# Designing a minibinder against a Pyrobaculum carbon monoxide dehydrogenase

A methionine on a short helix, flanked by leucines, marks this site on carbon monoxide dehydrogenase from an unclassified Pyrobaculum. The sequence may represent one domain of the enzyme. Every structure and binding change here comes from computation, and none has been measured.

Target sequence: MSSLELRFEGVLPRPPRRSVEEVAKCLGWSYEGVEAGRHVLAIPLDAPLLKAPKVYIREEPGRYVGLGAAPAGELTFEILIEKSGEAYRWLFRGVQRGLINMLGRHFFEGLASRLVERIMRCL

Starting binder, 79 residues: MLSRLAARILTDGSLSADEVFRLAKRFVERYEPDPERKREYVSMLESVMRFRRENPDVPEEVVVAALRDVLEWIVRKIQ

The predicted pose of the binder on its target:
Amino acid sequence: MSSLELRFEGVLPRPPRRSVEEVAKCLGWSYEGVEAGRHVLAIPLDAPLLKAPKVYIREEPGRYVGLGAAPAGELTFEILIEKSGEAYRWLFRGVQRGLINMLGRHFFEGLASRLVERIMRCL
Amino acid sequence: MLSRLAARILTDGSLSADEVFRLAKRFVERYEPDPERKREYVSMLESVMRFRRENPDVPEEVVVAALRDVLEWIVRKIQ
Repeated sequence: MSSLELRFEGVLPRPPRRSVEEVAKCLGWSYEGVEAGRHVLAIPLDAPLLKAPKVYIREEPGRYVGLGAAPAGELTFEILIEKSGEAYRWLFRGVQRGLINMLGRHFFEGLASRLVERIMRCL
Repeated sequence: MLSRLAARILTDGSLSADEVFRLAKRFVERYEPDPERKREYVSMLESVMRFRRENPDVPEEVVVAALRDVLEWIVRKIQ
């Protein structure tokens, strides 16, 4: 069963300004705290096969490293943020595995790109 | 009426994956009036069947469960 790779990029016109908890509040997500050095978030994601997804995020210099998990599959991902002149460039890349991939690349490219854009607006 | 047809598709244990797909597609074609959403929902169901074709070792019951999860989500969107 093959994996599904997802990659998006863009520009922030300002520096990131919010903590992970503040970003969760901005998005309307539930911030559940910290487990083993990772922030834990519950996402009210409205999609088939994605029942009760959670995200585990570790902050590192210049990047976020994370795992999205649901019963039908998982997504390992990173978000890189780098200053470029007066703006910031961001890169999201992830690998998704599991039966959740039955919905196909087109569905997940749409869902994930919209989700990442919302996250960047809240940063 | 909408919930009776959907409930049958979601719960009738005698239905094969092909039968669940056909009935779910018919449900969407009949009850989703917006052409863009109709195409999206049918495409999702078709993607599950494409996945089955590409992965023939996946048990039929797993395919049926995925189709039912997709349909259950679609029913909530249509109301």

That methionine is the target's Met102. The binder's third helix meets it with Val48 and Phe51, while binder Ser47 hydrogen-bonds to the nearby target backbone. From the fourth helix, binder Asp69, Val70, Trp73 and Lys77 engage a target loop running from Asp46 to Lys51.

Substitutions are always in the binder, and each variant is made from the incumbent, the best design so far.

## 1. Ser47 to Asn and Phe51 to Ser

With the incumbent as the baseline, Ser47 to Asn plus Phe51 to Ser lowers predicted affinity. Ser47 hydrogen-bonds to the backbone of target Met102, Leu103 and Gly104, and Phe51 covers target Met1, Leu99 and Met102. The variant cannot be placed reliably. Either a longer polar side chain or the missing ring could be responsible.

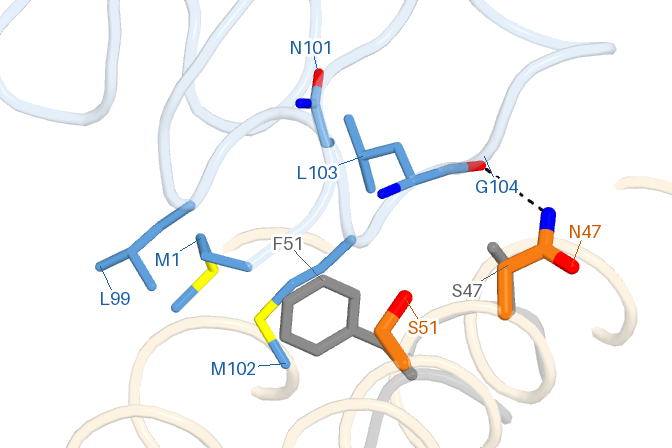
Ser47 to Asn and Phe51 to Ser near target Met1, Leu99 and Met102 to Gly104, with old side chains gray, new ones orange and target residues blue. Throughout, dashed lines are the polar contacts of just the one model drawn; the text counts only contacts that most of the models share.

## 2. Ser47 to Thr and Asp69 to Ala

With Ser47 to Thr and Asp69 to Ala, binding is expected to decrease sharply, and the pose becomes uncertain. Threonine keeps a hydroxyl but adds a methyl group close to the target backbone. Alanine cannot form Asp69's salt bridge with target Lys51. The two effects cannot be separated.

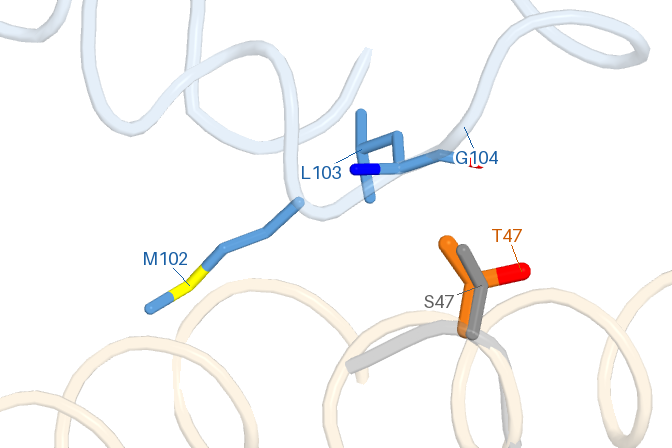
Ser47 to Thr, laid onto the earlier pose beside target Met102, Leu103 and Gly104.

## 3. Val48 to Trp

Modelling places Val48 to Trp far below the incumbent. Valine rests against target Met102, whereas the tryptophan variant finds no dependable docking position. The indole is probably too large for this space.

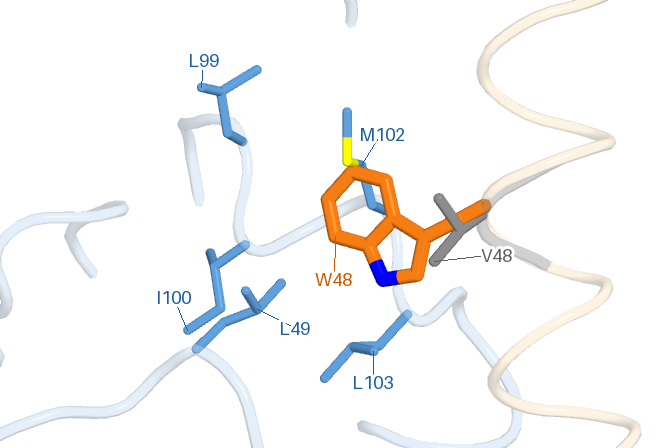
Val48 to Trp, laid onto the earlier pose near target Leu49, Leu99, Met102 and Leu103.

## 4. Met44 to Ile

Met44 to Ile greatly raises predicted affinity, and this variant becomes the incumbent. Methionine touches target Pro48 and Phe107; isoleucine keeps only Phe107. Binder Trp73 now also reaches Phe107, and binder Arg76 pairs with target Asp46. Meanwhile, Trp73 loses its hydrogen bond to the Asp46 side chain, and binder Ser47 stops leaning on target Leu103. A shorter, stiffer side chain may let the neighbouring residues settle better around the target's ring.

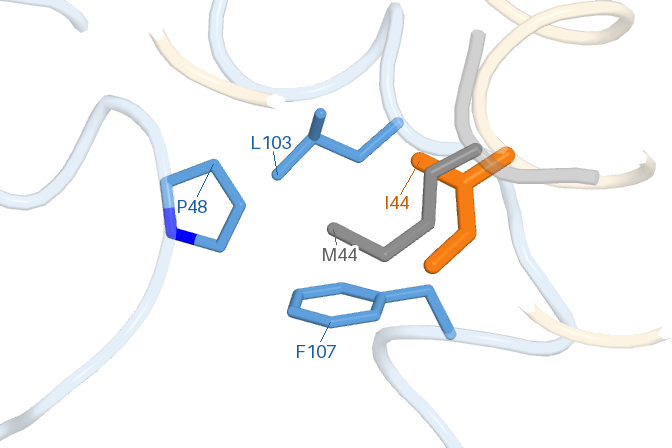
Met44 to Ile beside target Pro48, Leu103 and Phe107.

## 5. Met1 to Pro

Once Met1 becomes Pro in the binder, binding is expected to increase, so the proline is carried forward. Neither residue makes lasting contact with the target, and the contacts leave this gain unexplained.

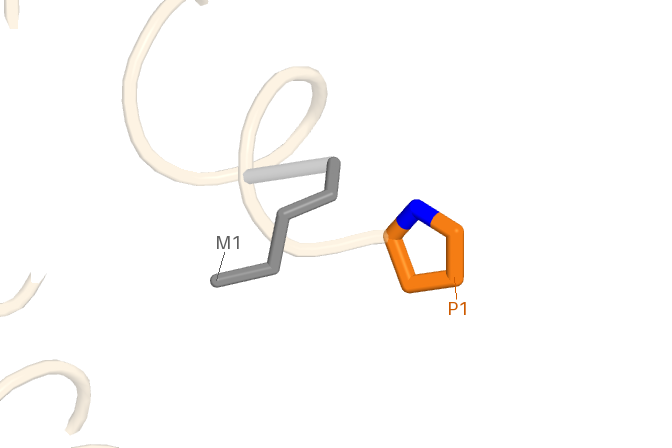
Binder Met1 to Pro, with the old binder laid onto the new pose and no target residue close enough to draw.

## 6. Ile44 to Met and Ser47 to Gly

Ile44 to Met with Ser47 to Gly is predicted to fall far below the incumbent, with no trustworthy binding arrangement. In the incumbent, Ile44 lies against target Leu103 and Phe107. The variant reverses the earlier favourable substitution and also removes the hydroxyl that Ser47 offers the target backbone. Glycine may loosen the helix as well.

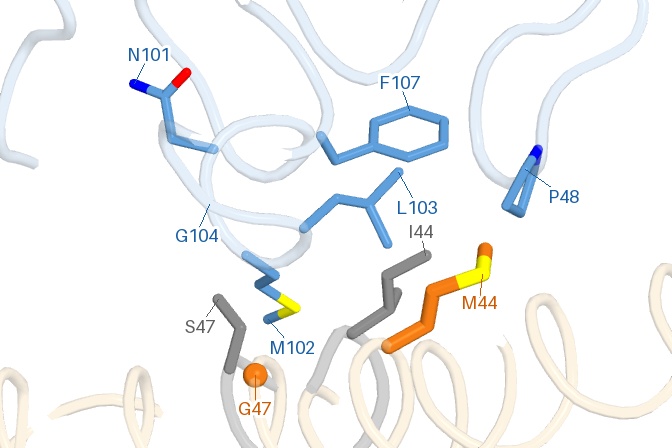
Ile44 to Met and Ser47 to Gly near target Pro48, Met102 to Gly104 and Phe107.

## 7. Val48 to Ser and Asp69 to Glu

Against the incumbent, Val48 to Ser plus Asp69 to Glu raises predicted affinity, and both are kept. Ser48 preserves valine's packing and backbone hydrogen bond with target Met102, and adds a bond from its hydroxyl to that residue's backbone. Glu69 stays against target Leu49 but lacks the aspartate's hydrogen bond to its backbone.

Binder Val62 and Ala66 now reach target Leu99. At target Asp46, binder Trp73 trades a backbone hydrogen bond for one to the side chain, and binder Arg76 loses its salt bridge. Satisfying the target backbone with a small hydroxyl is a plausible benefit, but neither substitution is tested alone.

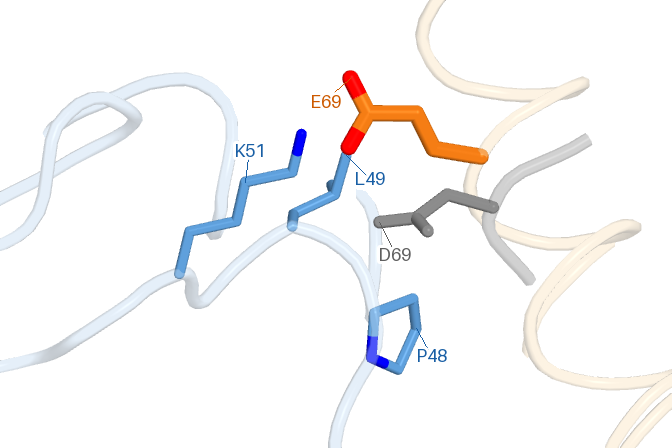
Asp69 to Glu beside target Pro48, Leu49 and Lys51.

## 8. Asn55 to Leu and Glu69 to Tyr

With Asn55 to Leu and Glu69 to Tyr, binding is expected to drop steeply, and the placement is unreliable. Asn55, in a binder loop, touches target Met1 and hydrogen-bonds to the backbone of target Ser2, a bond that leucine's side chain cannot make. Tyrosine puts a bulky, uncharged ring where glutamate meets target Leu49. Either could hurt.

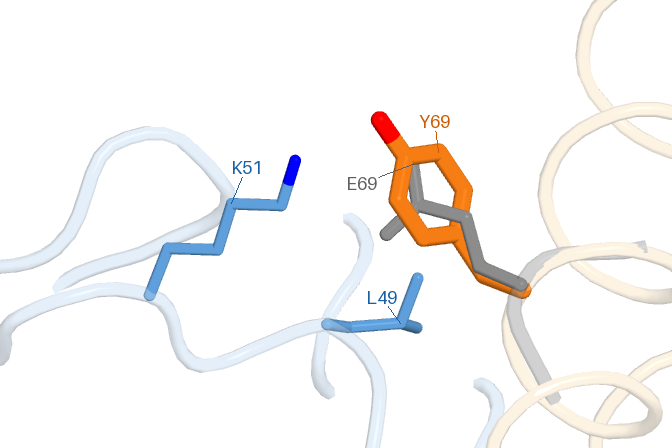
Glu69 to Tyr, laid onto the earlier pose beside target Leu49 and Lys51.

## 9. Ser48 to Arg and Asn55 to Ser

Ser48 to Arg with Asn55 to Ser is modelled far below the incumbent, without a settled pose. Arginine brings length and charge to the close contact with target Met102, recalling the crowding suspected for tryptophan. Serine at 55 may also be too short to reach target Ser2.

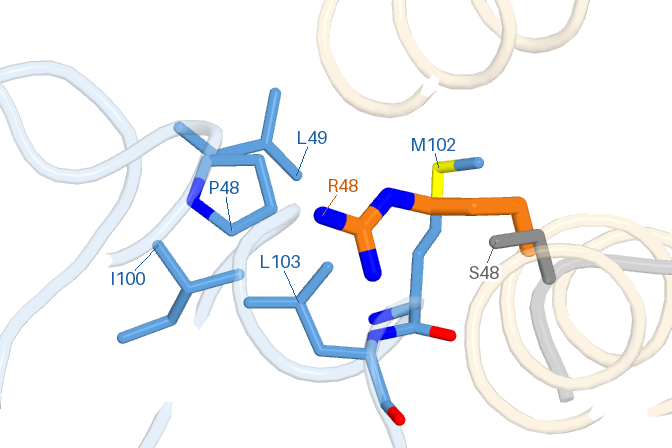
Ser48 to Arg, laid onto the earlier pose near target Pro48, Leu49, Met102 and Leu103.

## 10. Ile44 to Met and Ser48 to Ala

Ile44 to Met plus Ser48 to Ala greatly lowers predicted affinity. Met44 touches target Pro48 and Phe107 in place of Leu103 and Phe107. Ala48 keeps the packing and backbone bond with target Met102 but has no hydroxyl to contribute. Binder Val63 gains contact with Met102, while binder Ala66 leaves target Leu99. The result fits the earlier preference for isoleucine, although the lost hydroxyl may also matter.

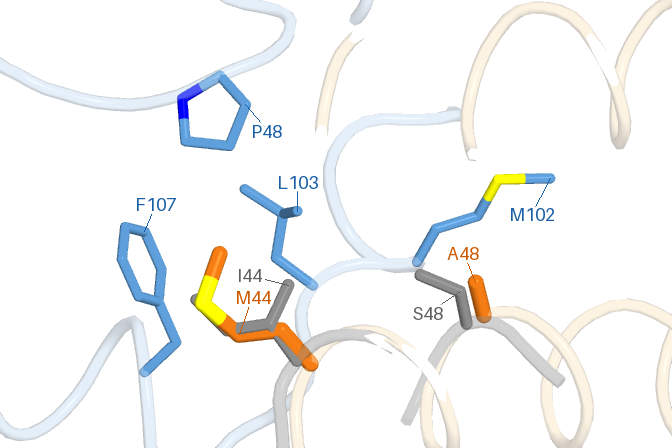
Ile44 to Met and Ser48 to Ala beside target Pro48, Met102, Leu103 and Phe107.

## 11. Val62 to Trp and Lys77 to Tyr

Given Val62 to Trp and Lys77 to Tyr, binding is expected to decrease markedly, and the docking is uncertain. Val62 sits against target Leu99, where tryptophan may not fit. Lys77 forms a salt bridge with target Asp46, which neutral tyrosine cannot replace.

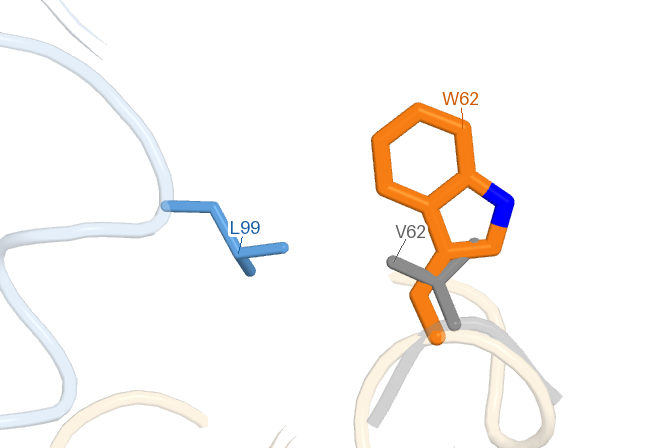
Val62 to Trp, laid onto the earlier pose beside target Leu99.

## 12. Ser43 to His

Modelling puts Ser43 to His about level with the incumbent, which stays in place. Serine only grazes target His106, whereas histidine lies against it. An extra contact at the edge of an interface need not improve predicted binding.

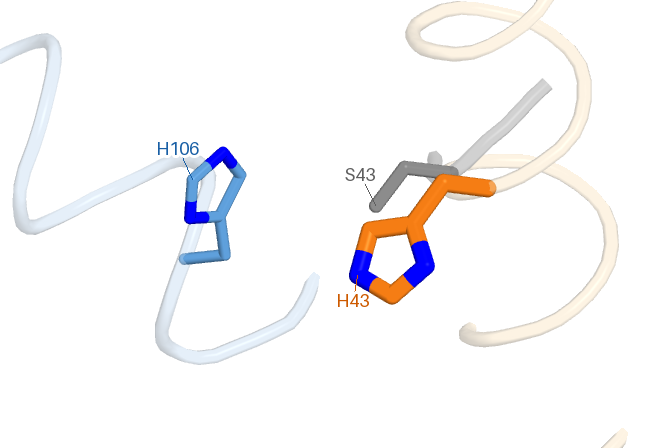
Ser43 to His beside target His106.

## 13. Ile44 to Pro and Phe51 to Leu

Relative to the incumbent, Ile44 to Pro plus Phe51 to Leu sharply lowers predicted affinity. Pro44 still meets target Leu103 and Phe107, though proline tends to strain a helix. Phe51 spans target Met1, Leu99, Asn101 and Met102, but leucine retains only Met102. Other contacts shift, with binder Ser48 no longer packing against Met102 and binder Arg76 again pairing with target Asp46. Helix strain and lost coverage are both possible causes.

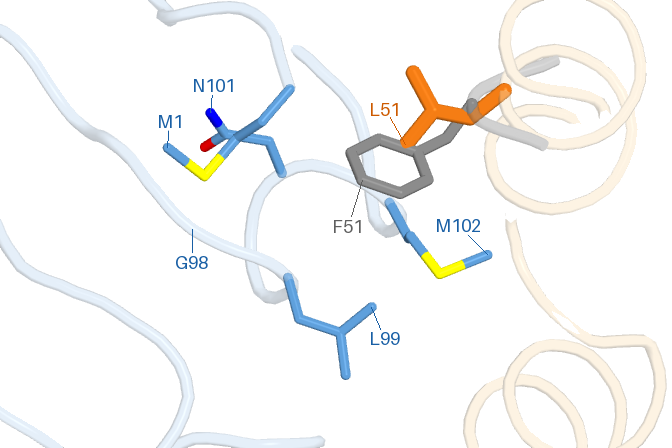
Phe51 to Leu near target Met1, Leu99, Asn101 and Met102.

## 14. Phe51 to Val

With Phe51 to Val alone, binding is expected to decrease greatly. Like leucine, valine touches only target Met102, giving up Met1, Leu99 and Asn101. This isolates position 51: hydrophobic character is apparently insufficient without the ring's reach.

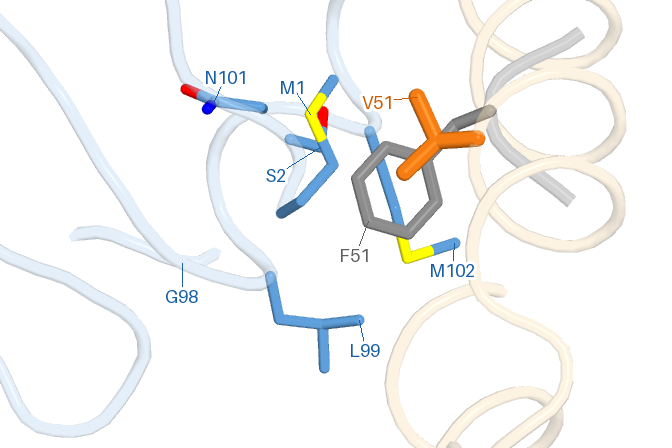
Phe51 to Val near target Met1, Leu99, Asn101 and Met102.

## 15. Ser48 to Ala and Glu69 to Tyr

Ser48 to Ala with Glu69 to Tyr is computed to lie far below the incumbent, with no credible pose. Alanine removes the hydroxyl bond to target Met102, and tyrosine replaces the glutamate against target Leu49. Both tyrosine variants at 69 lack a clear placement, which casts suspicion on the ring, but each carries another substitution.

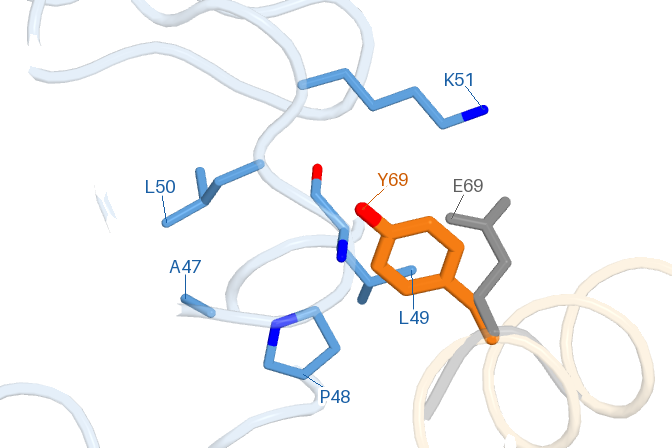
Glu69 to Tyr, laid onto the earlier pose along target Ala47 to Lys51.

## 16. Glu69 to Ala

Glu69 to Ala greatly lowers predicted affinity. Glutamate lies along target Leu49, while alanine only brushes target Pro48 and Leu49, and binder Ala66 loses contact with target Leu99. Glutamate's length probably matters, as may its negative charge near target Lys51.

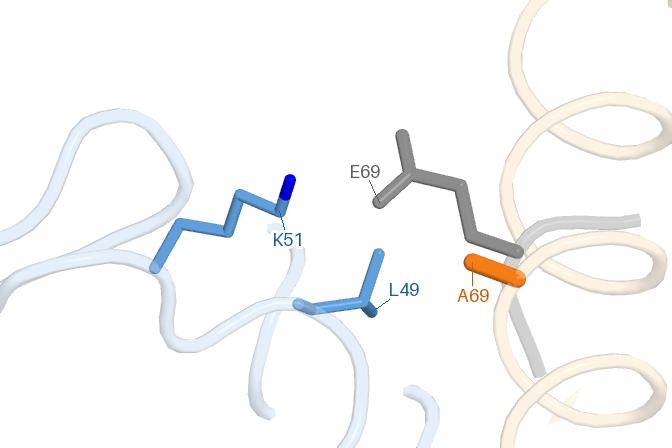
Glu69 to Ala beside target Leu49 and Lys51.

## 17. Glu69 to Phe

Once Glu69 becomes Phe, binding is expected to fall a long way, and the binder cannot be positioned with confidence. A hydrophobic ring might seem a natural partner for target Leu49. Taken with alanine, however, this result suggests that the position needs a flexible or acidic side chain, which bulk cannot replace.

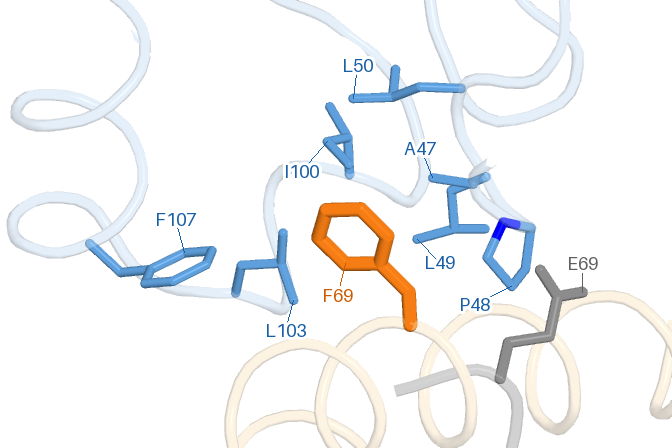
Glu69 to Phe, laid onto the earlier pose near target Pro48, Leu49, Leu103 and Phe107.

## 18. Glu69 to Ser and Lys77 to Tyr

Modelling places Glu69 to Ser with Lys77 to Tyr far below the incumbent. Ser69 hydrogen-bonds to the backbone of target Leu49 but loses the packing there, and Tyr77 scarcely reaches target Asp46. Binder Arg76 takes up a salt bridge with Asp46, yet binder Trp73 loses its hydrogen bond to it. Binder Val70 and Ala66 also leave target Pro48 and Leu99, respectively. The new polar contacts apparently cannot compensate.

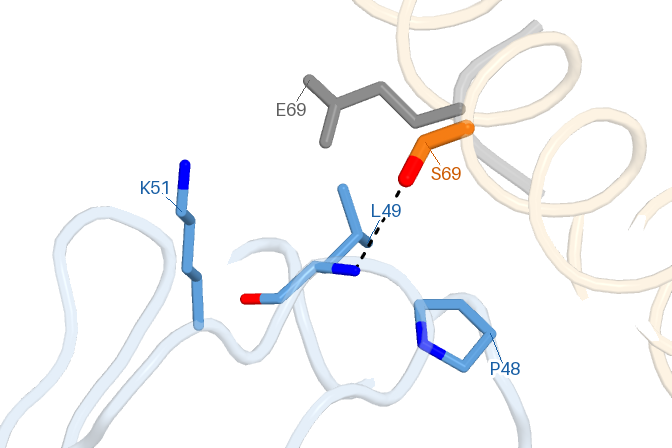
Glu69 to Ser beside target Pro48, Leu49 and Lys51.

## 19. Ser43 to His and Val70 to Ile

With the incumbent as the baseline, Ser43 to His plus Val70 to Ile raises predicted affinity, and both are retained. His43 again meets target His106. Val70 touches only target Pro48, whereas isoleucine also reaches target Leu49 and Leu103. Binder Leu67 gains contact with target Met102, while binder Ala66 leaves target Leu99 and binder Ser47 loses its bonds to the backbone of target Met102 and Gly104. Since His43 alone makes little difference, the fuller packing of Ile70 is the likelier cause, though the two may cooperate.

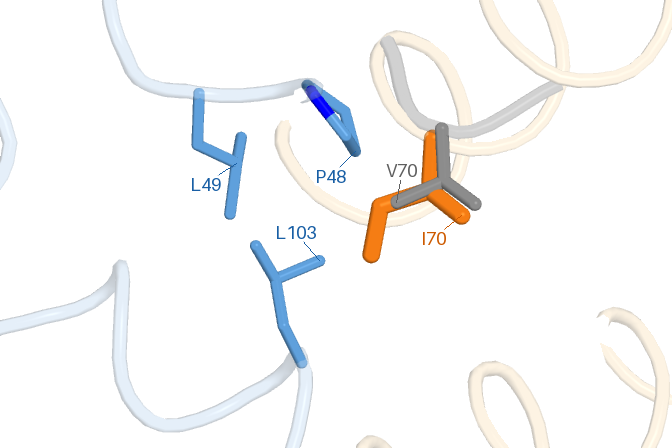
Val70 to Ile beside target Pro48, Leu49 and Leu103.

## The resulting design

Variant 19 is the best design overall, with a confidently modelled interface and predicted binding far better than at the start. It carries Met1 to Pro, Ser43 to His, Met44 to Ile, Val48 to Ser, Asp69 to Glu and Val70 to Ile.

Final sequence: PLSRLAARILTDGSLSADEVFRLAKRFVERYEPDPERKREYVHILESSMRFRRENPDVPEEVVVAALREILEWIVRKIQ

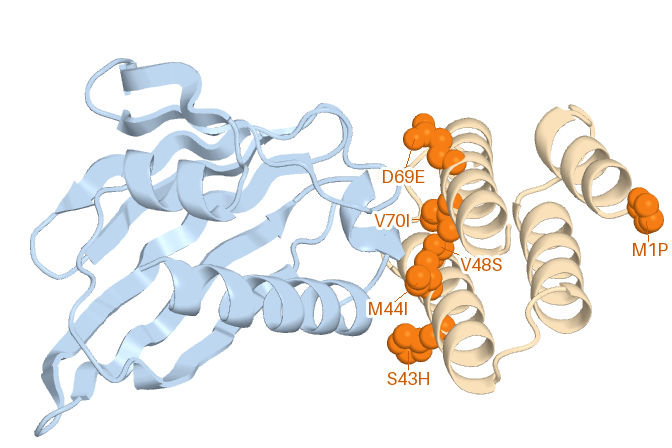
The final complex, with the target pale blue, the binder pale orange and side chains that differ from the start as orange spheres.

## What this target wants from a binder

The predictions favor closely fitted hydrophobic side chains over the target's helical patch. Binder position 44 prefers isoleucine to methionine against target Leu103 and Phe107. Position 51 needs phenylalanine's breadth across target Met1, Leu99, Asn101 and Met102. Isoleucine at 70 appears to suit the space between target Pro48, Leu49 and Leu103. Position 48 should stay small, with serine able to bond to the backbone of target Met102.

Along the target loop, the favored design uses Glu69, which rests on target Leu49 and, in the final model, forms a salt bridge with target Lys51. Binder Trp73 covers target Asp46 to Pro48 and Phe107, binder Lys77 pairs with Asp46, and binder Asn55 bonds to target Ser2, although none of these three is tested alone.

The predictions argue against bulk at binder position 48, a smaller side chain at 51, a return to methionine at 44, and either alanine or an aromatic ring at 69. Replacing Ser47, Asn55, Val62 or Lys77 also calls for caution, though that evidence comes only from paired substitutions.